# Tuning a minibinder against a MarR family regulator, change by change

A lone tryptophan stands out on the helical surface in question, set among leucines, a methionine and several arginines. It belongs to the target, a MarR family DNA-binding transcriptional regulator from Burkholderiaceae. All structures and changes in binding described here are computed predictions, and none has been measured.

Target sequence: MRCAREIDPERRRHYSVHMHTNSPENDDCFAIRQAARHISQLYERHLSEADLTPTQFSILGALRRGANLTMLELAQAMVMDRTTLVRALRPLLRNGLVANEAGGAGTRRLQLGLTASGHARLDRAMAYWLAAQNEFERKFGPQRAASLRRELFRVTREVSKA

Starting minibinder, 76 residues: MSEKRRIVREALEKILRNGFKNMDEIARELLKYVSVDEVIKELKKVAKEMGVSEEVLDYVIRSLKIAAEELKKEKQ

Computed backbone of the complex, before any changes:
Amino acid sequence: MRCAREIDPERRRHYSVHMHTNSPENDDCFAIRQAARHISQLYERHLSEADLTPTQFSILGALRRGANLTMLELAQAMVMDRTTLVRALRPLLRNGLVANEAGGAGTRRLQLGLTASGHARLDRAMAYWLAAQNEFERKFGPQRAASLRRELFRVTREVSKA
Amino acid sequence: MSEKRRIVREALEKILRNGFKNMDEIARELLKYVSVDEVIKELKKVAKEMGVSEEVLDYVIRSLKIAAEELKKEKQ
Repeated sequence: MRCAREIDPERRRHYSVHMHTNSPENDDCFAIRQAARHISQLYERHLSEADLTPTQFSILGALRRGANLTMLELAQAMVMDRTTLVRALRPLLRNGLVANEAGGAGTRRLQLGLTASGHARLDRAMAYWLAAQNEFERKFGPQRAASLRRELFRVTREVSKA
Repeated sequence: MSEKRRIVREALEKILRNGFKNMDEIARELLKYVSVDEVIKELKKVAKEMGVSEEVLDYVIRSLKIAAEELKKEKQ
């Protein structure tokens, strides 16, 4: 029954390290962070065809939905601290996809909005985002994915309560 | 345009404008007023009128069917 030479040692060794050394079995935080890493890699492969990371795609989406947002409003929408958001915004500003705009009524508070190029990039990215959605749901199960999404939003709501 | 088609058109427009964000919520609200079969029938007509791609239409239909199944479970 045992045929050690028929098994790829490199594949077996890699699998064993992954299964035995890397995963705290009952750590909710680790489980979520690990899943987030892997699903982000999946979406990044598709969204890179539109030259966007998943985070950039989400930022552009939030700015389209909210029209113009302050830094604080965008950070809240993204569930990010300000420092992390500023880093994510830098390339979007540099590449002309997002711009600082004066707020209404002559406000001193700058708002962030999509440029024409930002809108066009988001439109192009939508097909690739949909491809990523379809691949994830094919691998994980469409109904299971919907249930997972609802539970993750519940985590966000319940954990953020004061 | 019928009342059902108008409601379905408005829902699809919101879904596209929002980049599919809140699609589950929009679908569940729509299904309070129109059966899933009627929504799908009207959605196909509206998508054709709006020039919506087959990929987008199929995704919306799949999401509606999932939402309908989940609403059915919640009533049990």

Each step changes the best design so far, called the parent, and is compared with it.

## Step 1: K21R/I66V

Predicted binding is improved with K21R/I66V, and this variant becomes the parent. The starting design cannot be placed reliably on the target, whereas this one can. R21, in binder helix 2, lies against target R65 despite their shared positive charge. V66, in helix 4, rests on target P142 and Q143. Valine is one carbon smaller than isoleucine and may fit there more easily, but either change could be responsible.

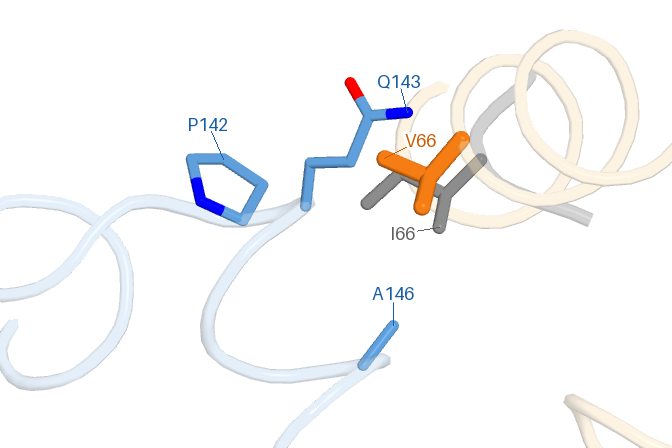
I66V beside target P142, Q143 and A146, with the old side chain gray, the new one orange and target residues blue. Dashes in these pictures mark polar contacts in a single prediction; a bond that most other predictions lack is treated as absent in the text.

## Step 2: G19L

G19L is predicted to bind more tightly and is kept. The binder's loop glycine only grazes target M126 and W129. Leucine reaches toward target G61, R64, R65, L122 and M126, though still lightly. It probably helps by covering nonpolar surface, including the arginine stems, that glycine leaves open. The gain comes even though binder Y59 stops packing against target Q133.

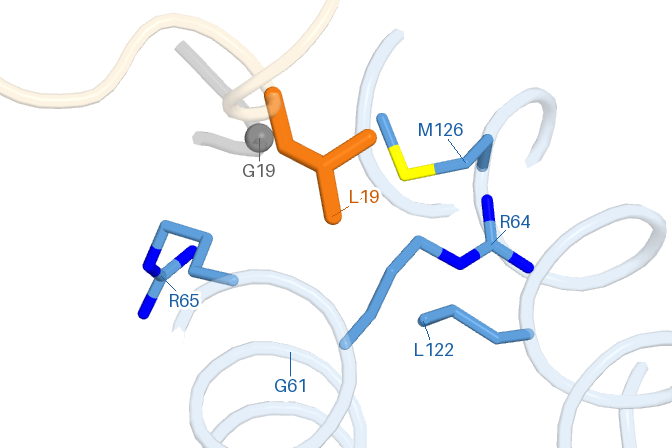
G19L with target G61, R64, R65, L122 and M126.

## Step 3: L19I/Y59Q/V66L

L19I/Y59Q/V66L is far inferior by the score, so the parent stays. In the parent, binder Y59 lies on target W129 and L130 and hydrogen-bonds to Q133, while the variant has no dependable placement. Glutamine removes the aromatic ring, and the other two changes alter side-chain branching at the interface. Their separate costs cannot be told apart here.

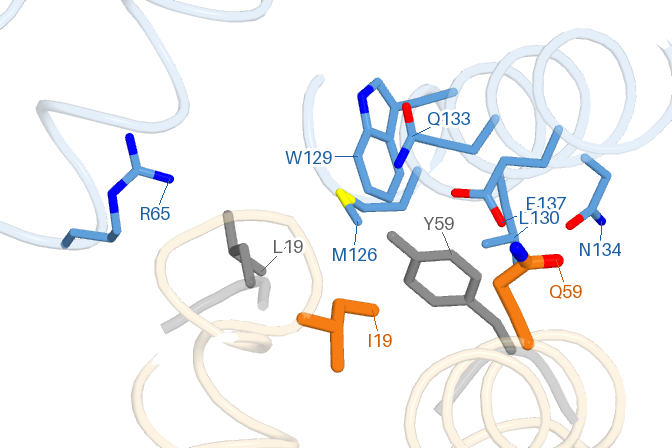
Y59Q and L19I with target R65, M126, W129, L130 and Q133.

## Step 4: E55K/Y59R/E70Q

The predicted effect of E55K/Y59R/E70Q is strongly negative, and the set is dropped. Binder E55 only brushes target L130, but Y59R removes the ring and E70Q removes the charge that pairs with target R150. No convincing complex emerges. All three changes also make helix 4 more positive, which may suit this arginine-rich site poorly.

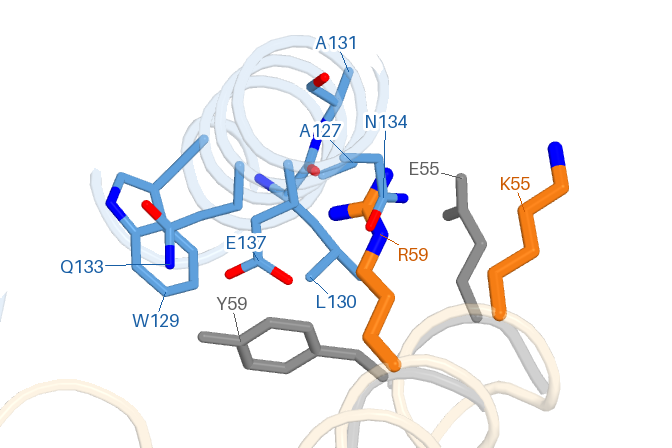
Y59R and E55K with target A127, W129, L130, Q133 and E137.

## Step 5: D24M

D24M is predicted to bind much more weakly and is discarded. D24, in binder helix 2, forms a salt bridge with target R149. Neutral methionine cannot replace that pairing, and the binder's position becomes uncertain. Because this is a single change, it points directly to the aspartate, most likely to its charge.

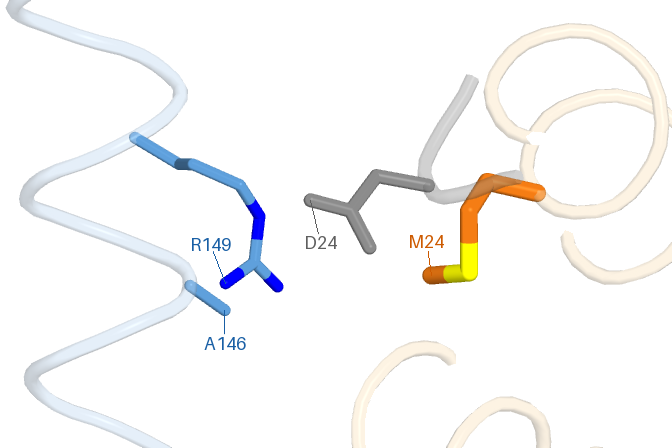
D24M with target A146 and R149.

## Step 6: K72E

K72E is superior by the score and carries forward. Neither lysine nor glutamate at this helix 4 position keeps steady contact with the target. Elsewhere, binder Y59 regains its packing on target Q133, binder E69 hydrogen-bonds to target Q143, and binder R28 is no longer close to target R150. A more negative binder may complement the site's arginines, but no direct contact explains the gain.

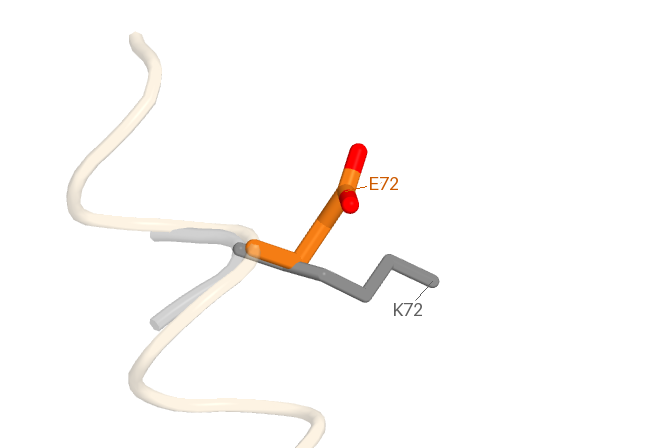
K72E, with no target residue near enough to show.

## Step 7: Y59Q

With Y59Q alone, predicted binding is sharply reduced, and tyrosine stays. Binder Y59 packs against target W129, L130 and Q133 while hydrogen-bonding to Q133. Glutamine can also form hydrogen bonds, yet the variant has no reliable binding mode, which suggests that the ring's breadth and reach matter. This change could by itself account for step 3.

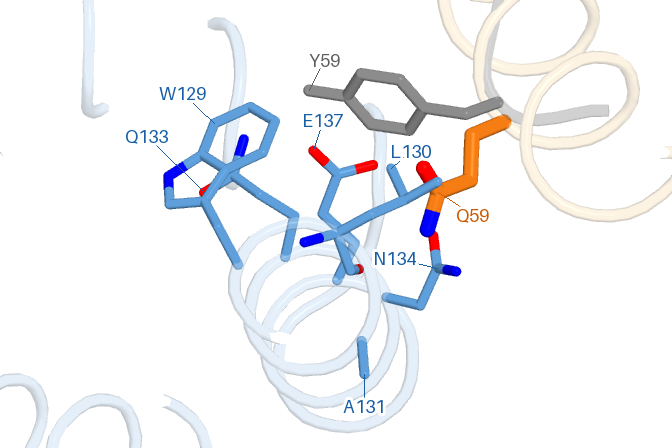
Y59Q with target W129, L130, Q133, N134 and E137.

## Step 8: R5E/E55Q/R62K

R5E/E55Q/R62K has a positive predicted effect, and all three changes are kept. Where binder E55 skimmed target L130, Q55 packs against A127 and L130 and hydrogen-bonds to the A127 backbone. An amide can donate a hydrogen bond to a backbone carbonyl, which a charged glutamate cannot.

Binder K62 keeps the arginine's hydrogen bond to target N134 and salt bridge with E137, but gives up packing on P142. Binder position 5 has no lasting contact either way. Binder F20 now meets target L130 and binder Y59 hydrogen-bonds to target E137, although binder R28 is again near target R150. Q55 is a plausible source of the gain, but this step does not isolate it.

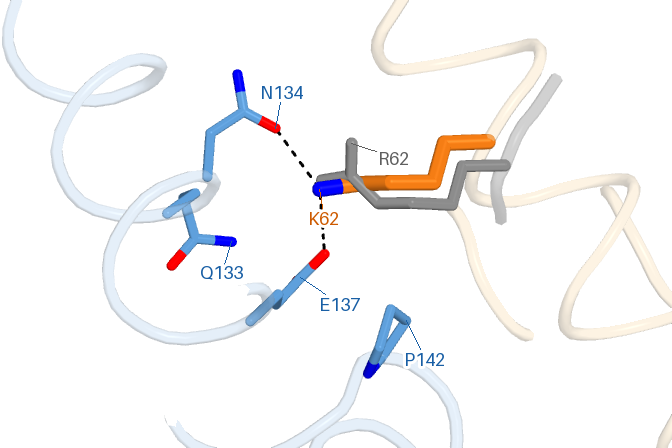
R62K with target Q133, N134, E137 and P142.

## Step 9: K32E

K32E is inferior by the score and is not kept. This helix 2 position has no persistent target contact before or after. Binder N18 gains packing on target R65 while binder L19 loses it on target G61, so a shift in the loop may be the cost. The same substitution helped at position 72, so extra negative charge is no general recipe.

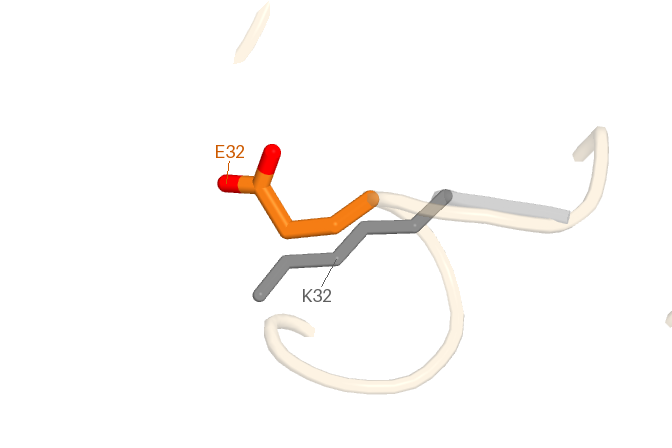
K32E, with no target residue within drawing range.

## Step 10: L19P

Predicted binding is greatly reduced by L19P, and leucine remains. In the parent, L19 sits on target G61 and M126, whereas proline sits on M126 and W129. Its neighbors rearrange too: binder N18 meets target R64, binder F20 trades target L130 for F57 and G61, and binder R21 stops packing on target R65. Proline's restricted backbone probably reshapes the loop, and the new contacts do not appear to make up for those lost.

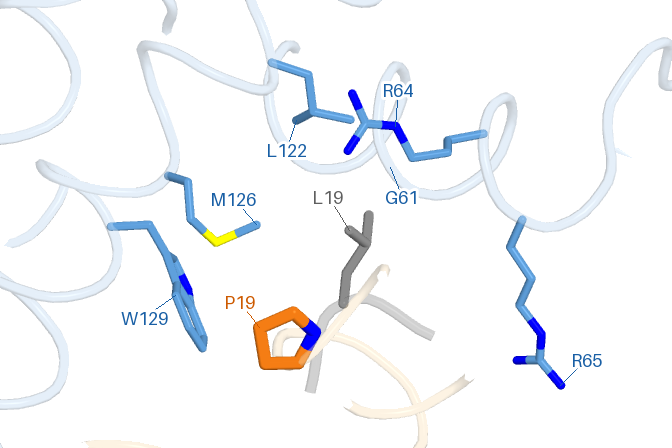
L19P with target G61, R64, R65, L122, M126 and W129.

## Step 11: Y33K/E42L/E69K

Y33K/E42L/E69K is predicted to bind more tightly and becomes the parent. Binder positions 33 and 42, in helices 2 and 3, make no steady contact in either form. At binder position 69, a hydrogen bond to target Q143 gives way to packing against it, plausibly through lysine's long carbon chain. These contacts do not clearly explain the improvement.

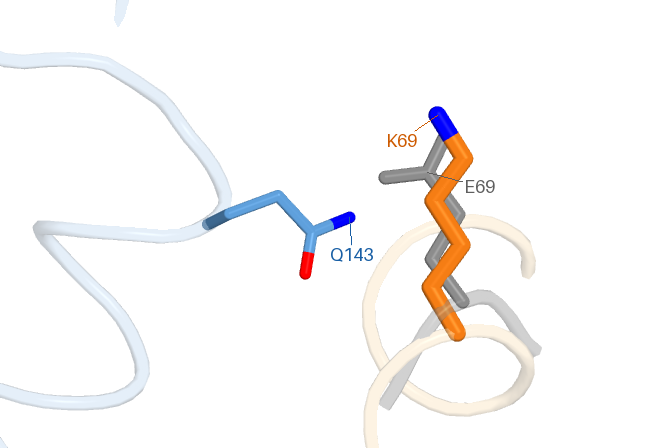
E69K with target Q143.

## Step 12: Q55E/V66I

Q55E/V66I, which restores two starting residues, is far inferior by the score and is set aside. Binder E55 loses the hydrogen bond to the target A127 backbone and hardly reaches L130. Binder I66 still rests on target P142 and Q143, but binder F20 comes off target L130 and binder K69 off target Q143. The missing amide, the extra bulk at 66, or both may unsettle the fit.

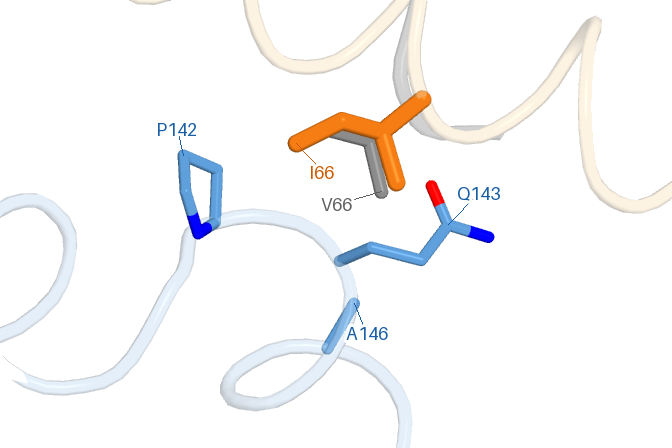
V66I with target P142, Q143 and A146.

## Step 13: R21W/V66W

For R21W/V66W, the predicted effect is strongly negative, and the parent stands. Binder R21 had lain along target R65 and binder V66 against target P142 and Q143, but the variant cannot be positioned with confidence. A tryptophan in valine's place could hold helix 4 away from the target, though W21 may also contribute.

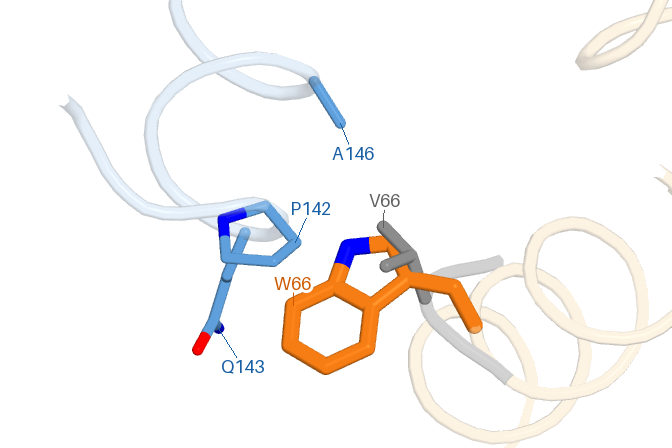
V66W with target P142, Q143 and A146.

## Step 14: K62Y/V66T/E70F

K62Y/V66T/E70F is predicted to bind far more weakly and is dropped. The aromatic replacements remove the charges behind the salt bridges from binder K62 to target E137 and from binder E70 to target R150. Threonine also brings a hydroxyl to the spot facing target P142. No trustworthy complex results, and any of the three could contribute.

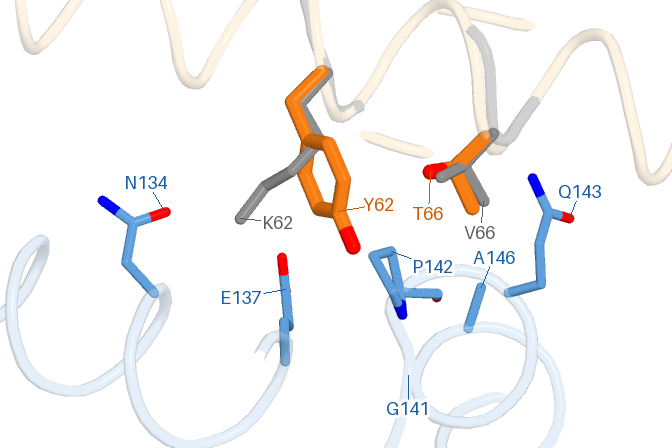
K62Y and V66T with target N134, E137, P142, Q143 and A146.

## Step 15: D24L

D24L leaves predicted binding much reduced, so aspartate is retained. Like methionine in step 5, leucine offers target R149 no countercharge, and the binder again lacks a settled placement. With both a flexible and a branched hydrophobic residue faring badly, the salt bridge is the likely requirement.

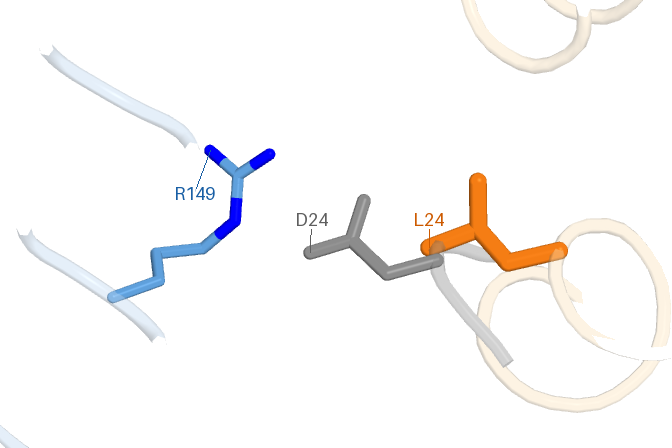
D24L with target R149.

## Step 16: V66T/E70Y

By the score, V66T/E70Y is greatly inferior, and neither change is kept. Threonine resembles valine in shape but is more polar against target P142, and tyrosine cannot form a salt bridge with target R150. The binding mode is uncertain even with binder K62 intact, so K62Y is not needed for a loss like that in step 14.

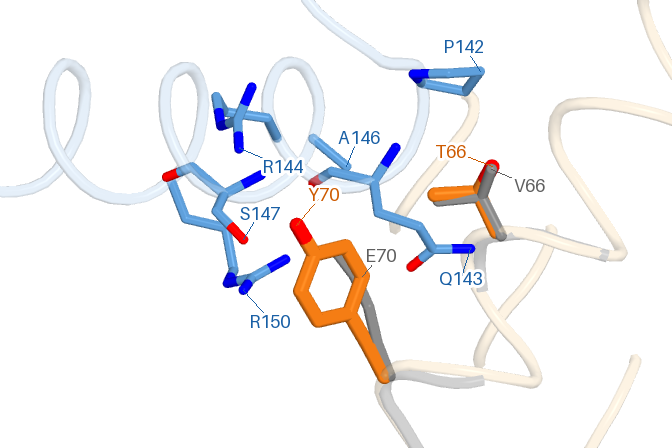
V66T and E70Y with target P142, Q143, A146, S147 and R150.

## Step 17: L19E/V56I/Y59Q

L19E/V56I/Y59Q has a large negative predicted effect and is discarded. Glutamate puts a charge where binder L19 packs against target G61, R65 and M126, while binder V56 had only slight contact with target L130. The variant has no reliable placement. Since Y59Q was already very costly alone, this says little about the other two changes.

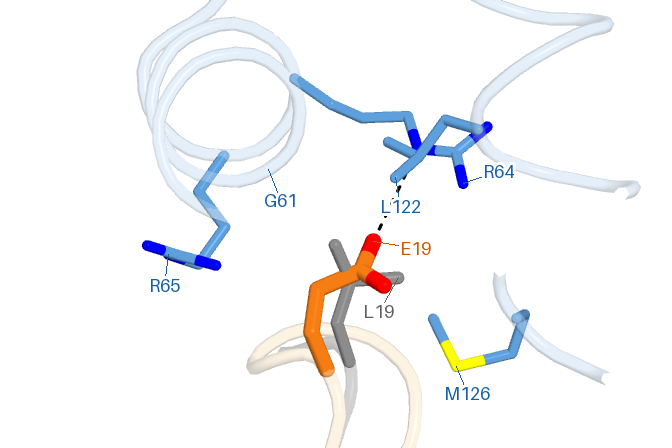
L19E with target G61, R64, R65, L122 and M126.

## Step 18: E70T

E70T is predicted to bind much more weakly, and the parent is retained. Short, neutral threonine cannot reproduce the salt bridge between binder E70 and target R150, and no well-defined complex remains. This isolates position 70 and suggests that losing its acid also contributed in steps 4, 14 and 16.

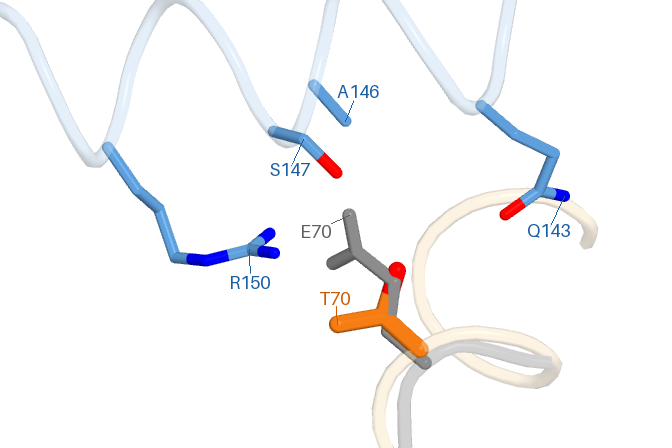
E70T with target Q143, A146, S147 and R150.

## The resulting design

The best design is the one from step 11, which is far superior to the start by the score and has a confidently predicted interface. It carries R5E/G19L/K21R/Y33K/E42L/E55Q/R62K/I66V/E69K/K72E.

Final sequence: MSEKERIVREALEKILRNLFRNMDEIARELLKKVSVDEVIKLLKKVAKEMGVSEQVLDYVIKSLKVAAKELEKEKQ

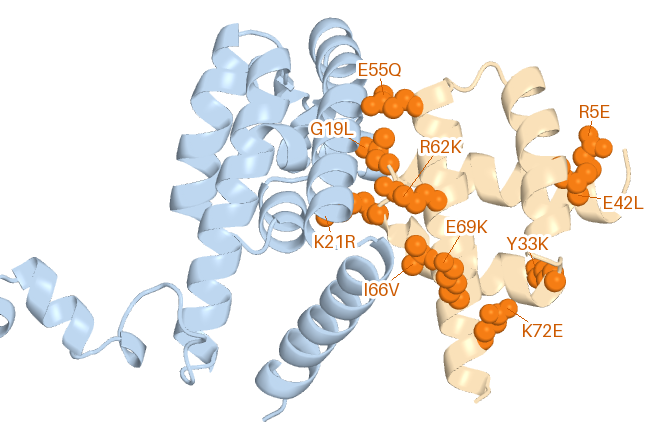
The whole final complex, with the target pale blue, the binder pale orange and side chains that differ from the start as orange spheres.

## What this target wants from a binder

The predictions favor acids facing the target's adjacent arginines, with binder D24 at target R149 and binder E70 at target R150. They also favor tyrosine at binder 59, lying on target L130 and hydrogen-bonding to Q133 and E137. In the binder loop, they favor leucine at 19 against target G61, R65 and M126. Single changes support all four positions. Binder F20, never varied, covers target M126, W129 and L130.

Evidence from combined changes is less specific. It favors an amide at binder 55 for the target A127 backbone, a positive side chain at binder 62 for target N134 and E137, and a small nonpolar valine at binder 66 for target P142 and Q143. Binder R21 and K69 add packing on target R65 and Q143, respectively.

The predictions argue against neutralizing binder 24 or 70, removing the ring at 59, or placing proline at 19. Every variant that made 66 larger or more polar also fared badly, though always alongside other changes. Charge swaps outside the interface go both ways and need judging individually.